The target is a PD40 domain-containing protein from Bacteroidota, possibly a single domain of it.

Target sequence: MNRKFSILLFVLVLSIAKAQLPDTDVWLFKLEKTKKELKLTDPKNISKRPGYDNQPSFSNDSKKIYYVSIREDKQADIYVYDIGNEKTIQLTKTKESEYSPVLTPDAKCLNSVVVESDSAQRIHFINSLTGISDKKFEVDSVGYYTFLNNDTVLYYKLTSPHSLRYYVKSTNEDKWLGNNPTRTFKTLNRHAFIYGVKDSVKVTFYKYDFVFQKAEKYAEYLSTSEDAVWHEQHGLLKSEGNKILRYEETKKEWITFFDLSSFGIKKITRFNFDPKNKFLVIVDNL

Starting minibinder sequence: MPRPSDDDFELALLRYAQIDALMKRDFGDDFPVTEERFAETFRRHYPEFGLSDDELRALARRFVRAVEDFSAESIAEFGALFDRLAGRR

Predicted complex (target, then binder):
Amino acid sequence: MNRKFSILLFVLVLSIAKAQLPDTDVWLFKLEKTKKELKLTDPKNISKRPGYDNQPSFSNDSKKIYYVSIREDKQADIYVYDIGNEKTIQLTKTKESEYSPVLTPDAKCLNSVVVESDSAQRIHFINSLTGISDKKFEVDSVGYYTFLNNDTVLYYKLTSPHSLRYYVKSTNEDKWLGNNPTRTFKTLNRHAFIYGVKDSVKVTFYKYDFVFQKAEKYAEYLSTSEDAVWHEQHGLLKSEGNKILRYEETKKEWITFFDLSSFGIKKITRFNFDPKNKFLVIVDNL
Amino acid sequence: MPRPSDDDFELALLRYAQIDALMKRDFGDDFPVTEERFAETFRRHYPEFGLSDDELRALARRFVRAVEDFSAESIAEFGALFDRLAGRR
Repeated sequence: MNRKFSILLFVLVLSIAKAQLPDTDVWLFKLEKTKKELKLTDPKNISKRPGYDNQPSFSNDSKKIYYVSIREDKQADIYVYDIGNEKTIQLTKTKESEYSPVLTPDAKCLNSVVVESDSAQRIHFINSLTGISDKKFEVDSVGYYTFLNNDTVLYYKLTSPHSLRYYVKSTNEDKWLGNNPTRTFKTLNRHAFIYGVKDSVKVTFYKYDFVFQKAEKYAEYLSTSEDAVWHEQHGLLKSEGNKILRYEETKKEWITFFDLSSFGIKKITRFNFDPKNKFLVIVDNL
Repeated sequence: MPRPSDDDFELALLRYAQIDALMKRDFGDDFPVTEERFAETFRRHYPEFGLSDDELRALARRFVRAVEDFSAESIAEFGALFDRLAGRR
């Protein structure tokens, strides 16, 4: 049996039998603003590999993208793509898995959910240059998070059922906000945030105001598998197939904001904008 | 079975990683993953679930498959069963 026949047989067996992780690609687009429209240009696949690449987050200066990749060691690690030189490096190299990377405002640390040896999922402060964890925040069982400030974190906790909470370090208050959250929750201003709740039929978004201590229904949609993002200028956005839709408050309906079909995008499961409104990053789930 | 949503997979992957870490703590870094070892780890760290032997075996079987396959479907099935059993208690 020659090498070509053995290689072909091996490839055929692998393609028939092997189950795989979600095969995703991270795509970067430039935002181009004219007087009449905002459009996407210069598409780049920054994760040119088969396999799982997800959870992209821009650096505060819009020069880098942090993302999660699962490689040969079967664990999630943080990788950094430099937009200017188009090179990627591995940031975290420990035995622990890392998820949900977000750079701190001073850019000295990367926050990330780390699965620790005692099984706690805590938010770590990882040195953004060395990839070494420096300290950890007090909450545990964290799926997703956002810091409202240095003292207060809004977080998705893996309770039964899953819950949305906030924790205030200075007072040690951990307040339950609701069950069955989506991963989308975002600070609107110093005393308000937006968050999503889901059931088997729909996702409903609420605005919570700390002054009134009340939540007010803002928007809803019938899909439970899409991503949603709050943008300071464009408001509430969601993915739907290969499109990004924007919520129109006056008409209470969703309108097409971007259609990415011309770029060959199939299913947007994650998306983010950079802080300087120069880029869109998306995850295409093949 | 339909493919898991992005959220379902990500949360299931966290559950998988959590159990993997506990088993490595209980048995070290280099051991065969078996239903028996899973059951030992699960009973030690999650006694409050109050699982029947059949329920524990079903969960153990899904974890072993997730280790063997390491796929979207197998990991999501493990996570879904874990959460369903957790929500019942």

All structures and effects described here are a model's predictions and have not been verified by experiment.

The first candidate mutates binder leucine 13 to proline, in helix 1, and predicted affinity decreases sharply. Leu13 rests against target Tyr99, whereas the proline variant cannot be placed on the target with confidence. Proline lacks a backbone NH and probably distorts the helix that supplies most of the interface. The starting sequence remains the working design.

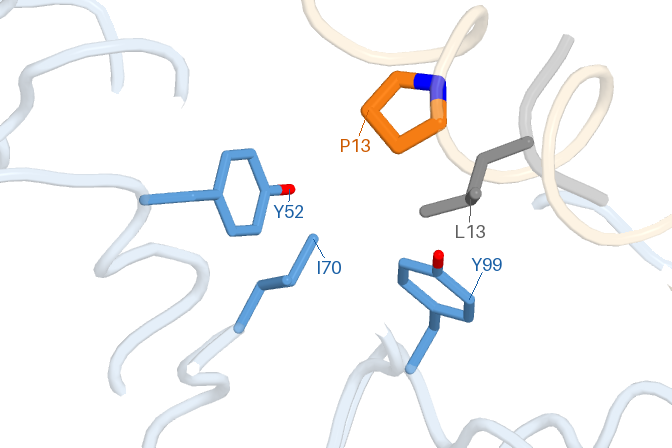
Leucine 13 to proline near target Tyr52, Ile70 and Tyr99, with the old side chain gray, the new one orange and target residues blue. These views use one predicted model apiece and draw its polar contacts as dashes; the discussion ignores those that don't recur across predictions.

Mutating aspartate 69 to asparagine, in binder helix 3, leaves predicted affinity essentially unchanged. Asp69 only grazes target Ala19, and Asn69 has no lasting contact, so the negative charge appears to contribute little. The mutation is not kept.

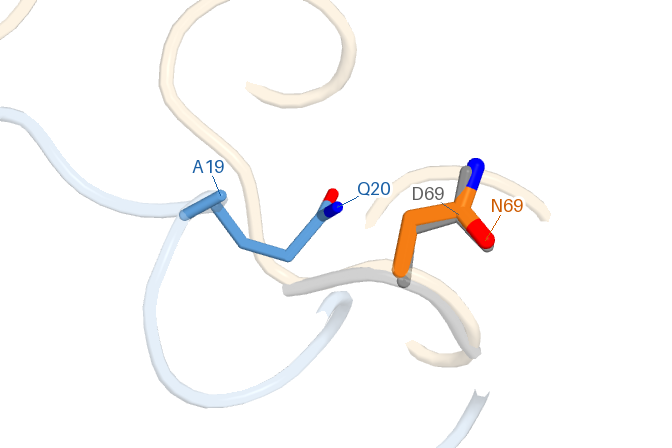
Aspartate 69 to asparagine beside target Ala19 and Gln20.

Aspartate 6 to glutamine, in binder helix 1, is expected to have little effect on affinity. Asp6 hydrogen-bonds to target Asn54 and forms salt bridges with Arg183 and Arg270. Neutral Gln6 gives these up, stays against target Thr269 and makes a backbone hydrogen bond with Glu226. The charge pairing looks important but seems dispensable here. The working design retains Asp6.

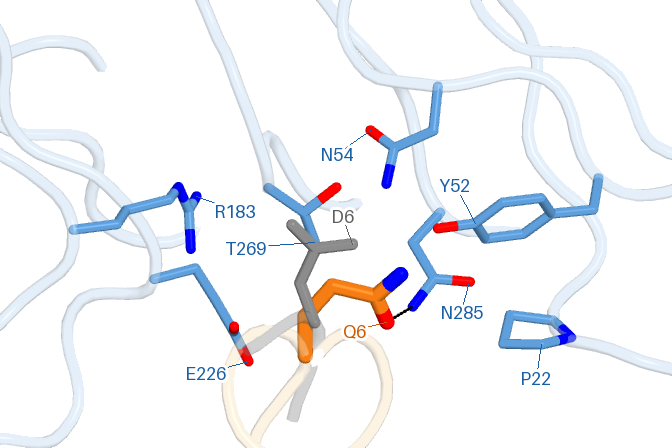
Aspartate 6 to glutamine, with target residues including Asn54, Arg183, Glu226 and Thr269.

The next candidate combines serine 5 to threonine, in the binder's opening loop, with aspartate 7 to glutamate, in helix 1. Predicted affinity increases. Ser5 has no stable partner, and Thr5 only brushes target Ser223 and Glu226. Glu7 preserves the salt bridge to target Lys198 and trades the one to Arg183 for a hydrogen bond to that residue's backbone, while lying against both Thr182 and Arg183. Binder Leu14 also gains contact with target Gly143. The longer acid may fit this basic patch better, although neither mutation is tested alone. Both enter the working design.

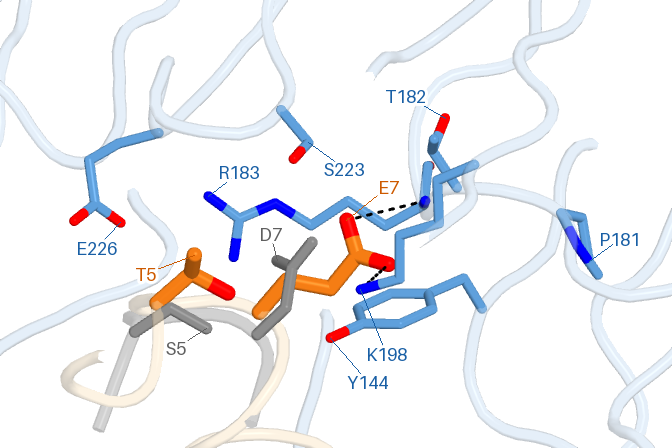
Serine 5 to threonine and aspartate 7 to glutamate near target Thr182, Arg183, Lys198, Ser223 and Glu226.

Leucine 22 to valine, in binder helix 1, together with aspartate 29 to asparagine, in the following loop, is expected to reduce affinity greatly. Leu22 sits against target Ser119, which the shorter valine scarcely reaches. Asp29 forms a salt bridge with target Lys95, while uncharged Asn29 holds no contact. Either loss could be responsible, and both mutations are dropped.

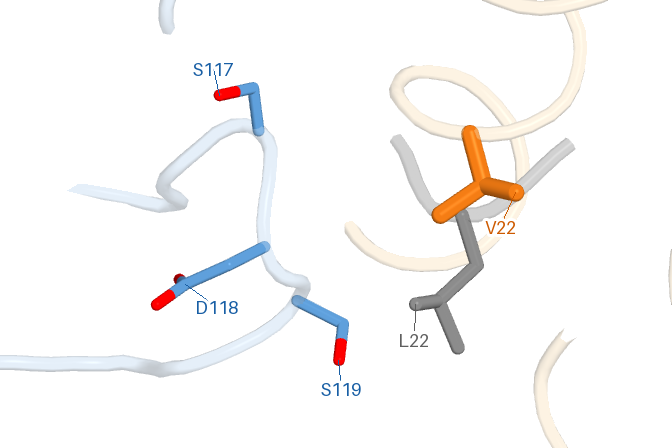
Leucine 22 to valine beside target Ser117, Asp118 and Ser119.

With binder threonine 5 to lysine and glutamate 10 to phenylalanine, predicted affinity stays about level. Lys5 reaches further than Thr5, hydrogen-bonding to the backbone of target Ser223 and Ser225 and leaning on Glu226. In helix 1, Glu10 hydrogen-bonds to target Asn54, Gln55 and Tyr144 and pairs with Arg183 and Arg270. Phe10 replaces this network with packing against Gln55, Tyr99, Gly143 and Tyr144. Nearby, binder Arg3 and Glu7 gain contacts, while Leu13 and Leu14 lose those with target Ile70 and Gly143, respectively. Gains and losses may cancel, and the working design is unchanged.

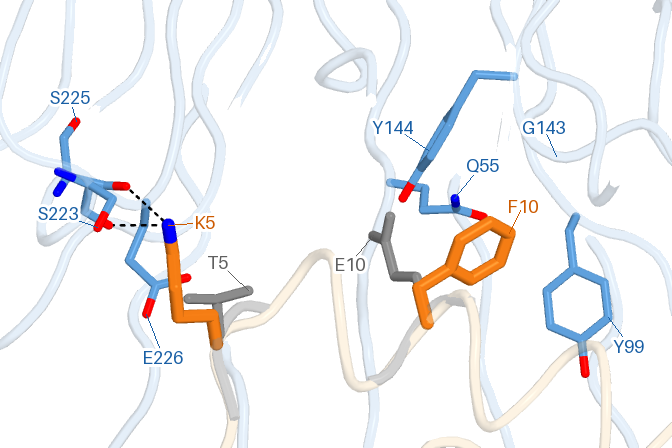
Threonine 5 to lysine and glutamate 10 to phenylalanine, with target residues including Gln55, Tyr99, Tyr144 and Glu226.

Serine 71 to histidine, in the binder loop before helix 4, brings a large decrease in predicted affinity. Ser71 fits against target Gln20, but His71 finds no consistent partner and the binder shifts position. Binder Phe9 loses target Leu21, and Glu10 loses its hydrogen bond to target Gln55. The ring may be too bulky for this close approach, so Ser71 stays.

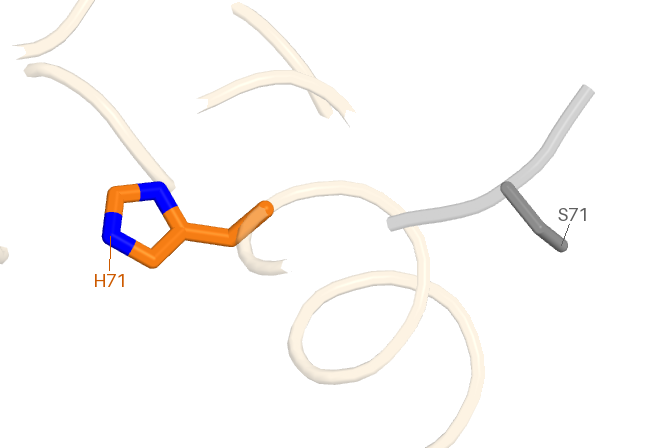
Serine 71 to histidine, with the old binder superimposed on the new pose.

Leucine 11 to isoleucine, in binder helix 1, is expected to enhance affinity. Leu11 packs against target Tyr144 and Tyr156, and Ile11 maintains these contacts while adding Leu158. The two side chains are equal in size, which suggests that isoleucine's branching better matches this hydrophobic surface. Ile11 joins Thr5 and Glu7 in the working design.

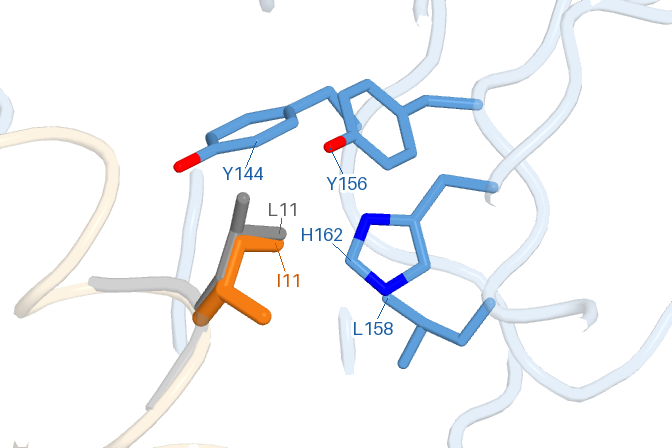
Leucine 11 to isoleucine among target Tyr144, Tyr156, Leu158 and His162.

Aspartate 83 to glutamate, in binder helix 4, makes no appreciable difference to predicted affinity. Either acid hydrogen-bonds to target His162, so the site appears to tolerate both lengths. Binder Asp6, Ile11 and Gln18 gain packing against target Arg183, His162 and Gln121, respectively, without evident benefit. The mutation is set aside.

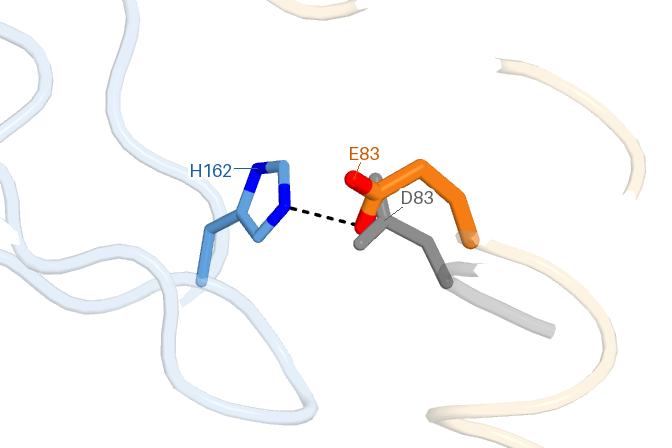
Aspartate 83 to glutamate beside target His162.

Another candidate mutates glycine 87 to alanine, near the end of binder helix 4, and predicted affinity holds steady. Both residues make only glancing contact with target Ser160, so the added methyl group seems to have little to engage. Binder Asp6 loses its salt bridge to target Arg270, again at no apparent cost. Gly87 is retained.

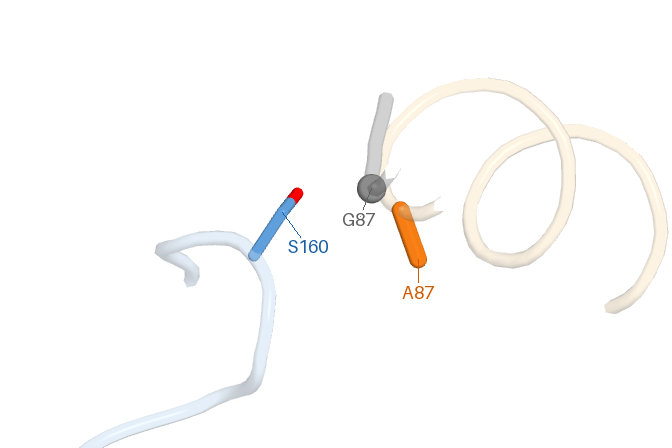
Glycine 87 to alanine beside target Ser160.

When glutamine 18 to arginine, in binder helix 1, accompanies aspartate 69 to glutamate, predicted affinity decreases steeply. In the working design, Gln18 lies against target Ser119 and hydrogen-bonds to Gln121, while Asp69 is marginal to the interface. The variant has no reliable binding arrangement from which to read new contacts. Gln18's closer involvement makes its replacement the likelier cause, but this is not isolated. Neither mutation is adopted.

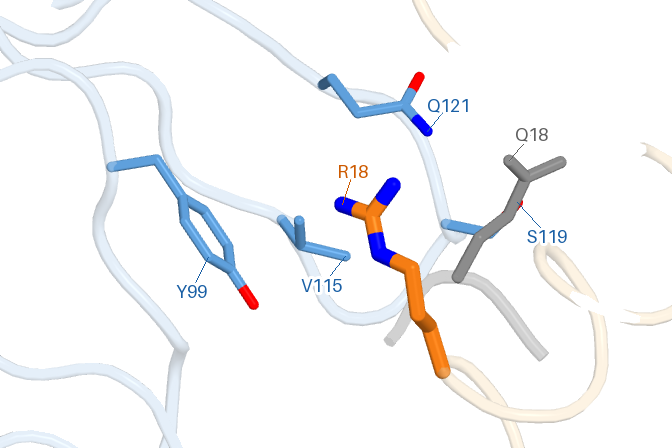
Glutamine 18 to arginine near target Tyr99, Val115, Ser119 and Gln121, with the variant superimposed on the earlier design's pose.

Glutamine 18 to arginine with phenylalanine 27 to leucine, both in binder helix 1, is expected to reduce affinity. Arg18 exchanges the hydrogen bond to target Gln121 for bonds to Ser141 and the backbone of Ser119, and packs against Ser119 and Gln121. Neither Phe27 nor Leu27 engages the target steadily. Binder Thr5 and Leu14 gain contacts, but Asp6 loses target Arg270, and Glu10 loses its bond to Asn54 and its packing on Tyr144. The long arginine may unsettle the helix, consistent with both candidates that carry it, though Leu27 could also affect the fold. The pair is discarded.

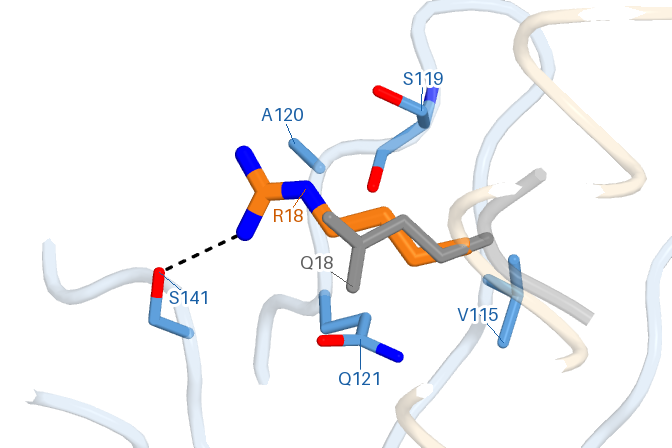
Glutamine 18 to arginine among target Val115, Ser119, Ala120, Gln121 and Ser141.

Combining binder aspartate 83 to glutamate with glycine 87 to alanine leaves predicted affinity much the same, as each does alone. The hydrogen bond to target His162 and the faint contact with Ser160 persist. Added packing of binder Ile11 on target His162, and of Leu14 and Gln18 on target Gln121, brings no clear advantage. The working design stands.

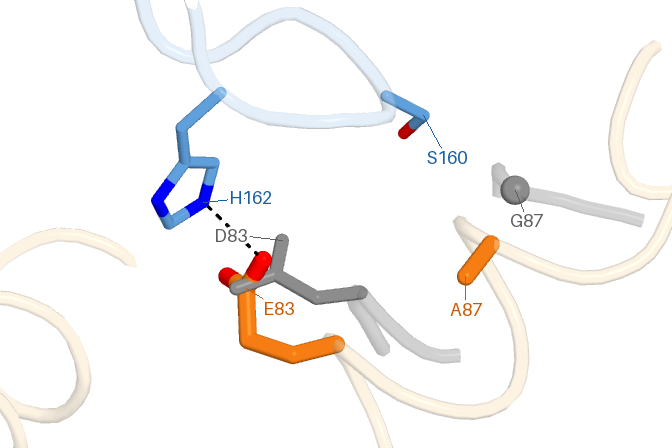
Aspartate 83 to glutamate and glycine 87 to alanine near target Ser160 and His162.

Phenylalanine 31 to alanine, in the binder loop after helix 1, is not expected to alter affinity noticeably. Neither residue stays in contact with the target, which probably explains why so large a side chain can be removed. The mutation is not carried forward.

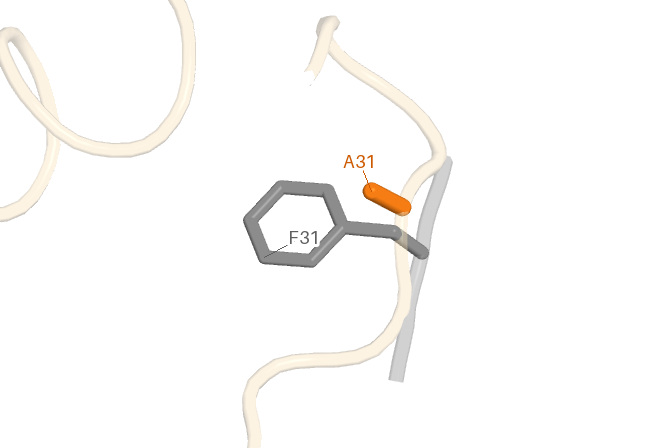
Phenylalanine 31 to alanine, with no target residue close enough to draw.

For phenylalanine 70 to threonine, in the binder loop before helix 4, predicted affinity decreases. Phe70 nestles against target Leu21, Ile70 and Lys74, whereas Thr70 makes only a backbone-to-backbone hydrogen bond with Leu21. Binder Ser71 also loses its contact with target Gln20, and Ala72 its backbone hydrogen bond to the same residue. The aromatic ring likely anchors this loop, and Phe70 is kept.

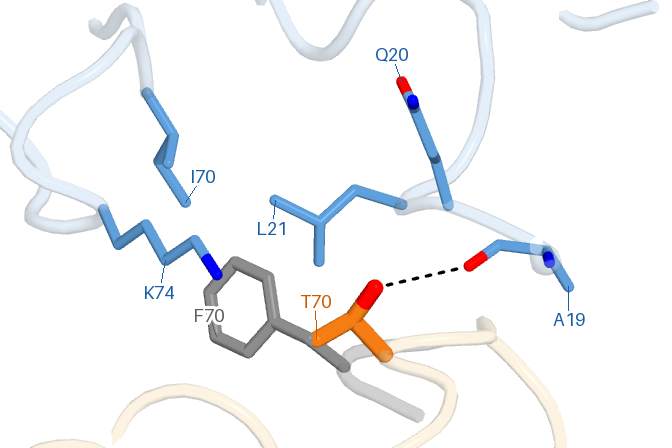
Phenylalanine 70 to threonine among target Ala19, Gln20, Leu21, Ile70 and Lys74.

The best design overall carries serine 5 to threonine, aspartate 7 to glutamate and leucine 11 to isoleucine. Its interface is modelled with confidence, and its predicted affinity is far higher than that of the starting design.

Final sequence: MPRPTDEDFEIALLRYAQIDALMKRDFGDDFPVTEERFAETFRRHYPEFGLSDDELRALARRFVRAVEDFSAESIAEFGALFDRLAGRR

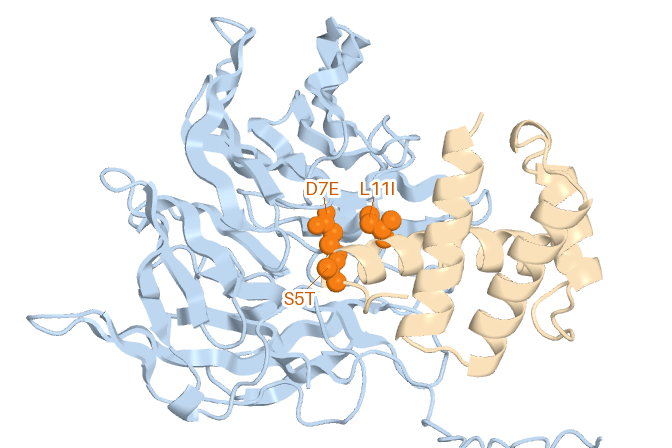
The final complex, with the target pale blue, the binder pale orange and side chains that differ from the start as orange spheres.

For this target, the predictions favor an unbroken helix 1 that is acidic at its start and hydrophobic along its middle. Binder Asp6, Glu7 and Glu10 face the basic patch of target Arg183, Lys198 and Arg270, although glutamine is tolerated at position 6, as is phenylalanine at 10 alongside Lys5. Binder Phe9, Leu13 and Leu14 cover target Leu21, Tyr52 and Tyr99, and isoleucine is preferred to leucine at 11, against target Tyr144, Tyr156 and Leu158. Further along, the favored residues are Gln18 and Leu22 by target Ser119, and Asp29 opposite target Lys95, though these are tested only in paired mutations.

The predictions also favor a second anchor near target Gln20 and Leu21, with a large hydrophobic side chain at binder position 70 and a small one at 71. Either acid serves at 83, and the mutations at 31, 69 and 87 tested alone offer no gain. Changes to avoid are proline at 13, histidine at 71, a small polar residue at 70, shortening 22 while neutralizing 29 and, probably, arginine at 18.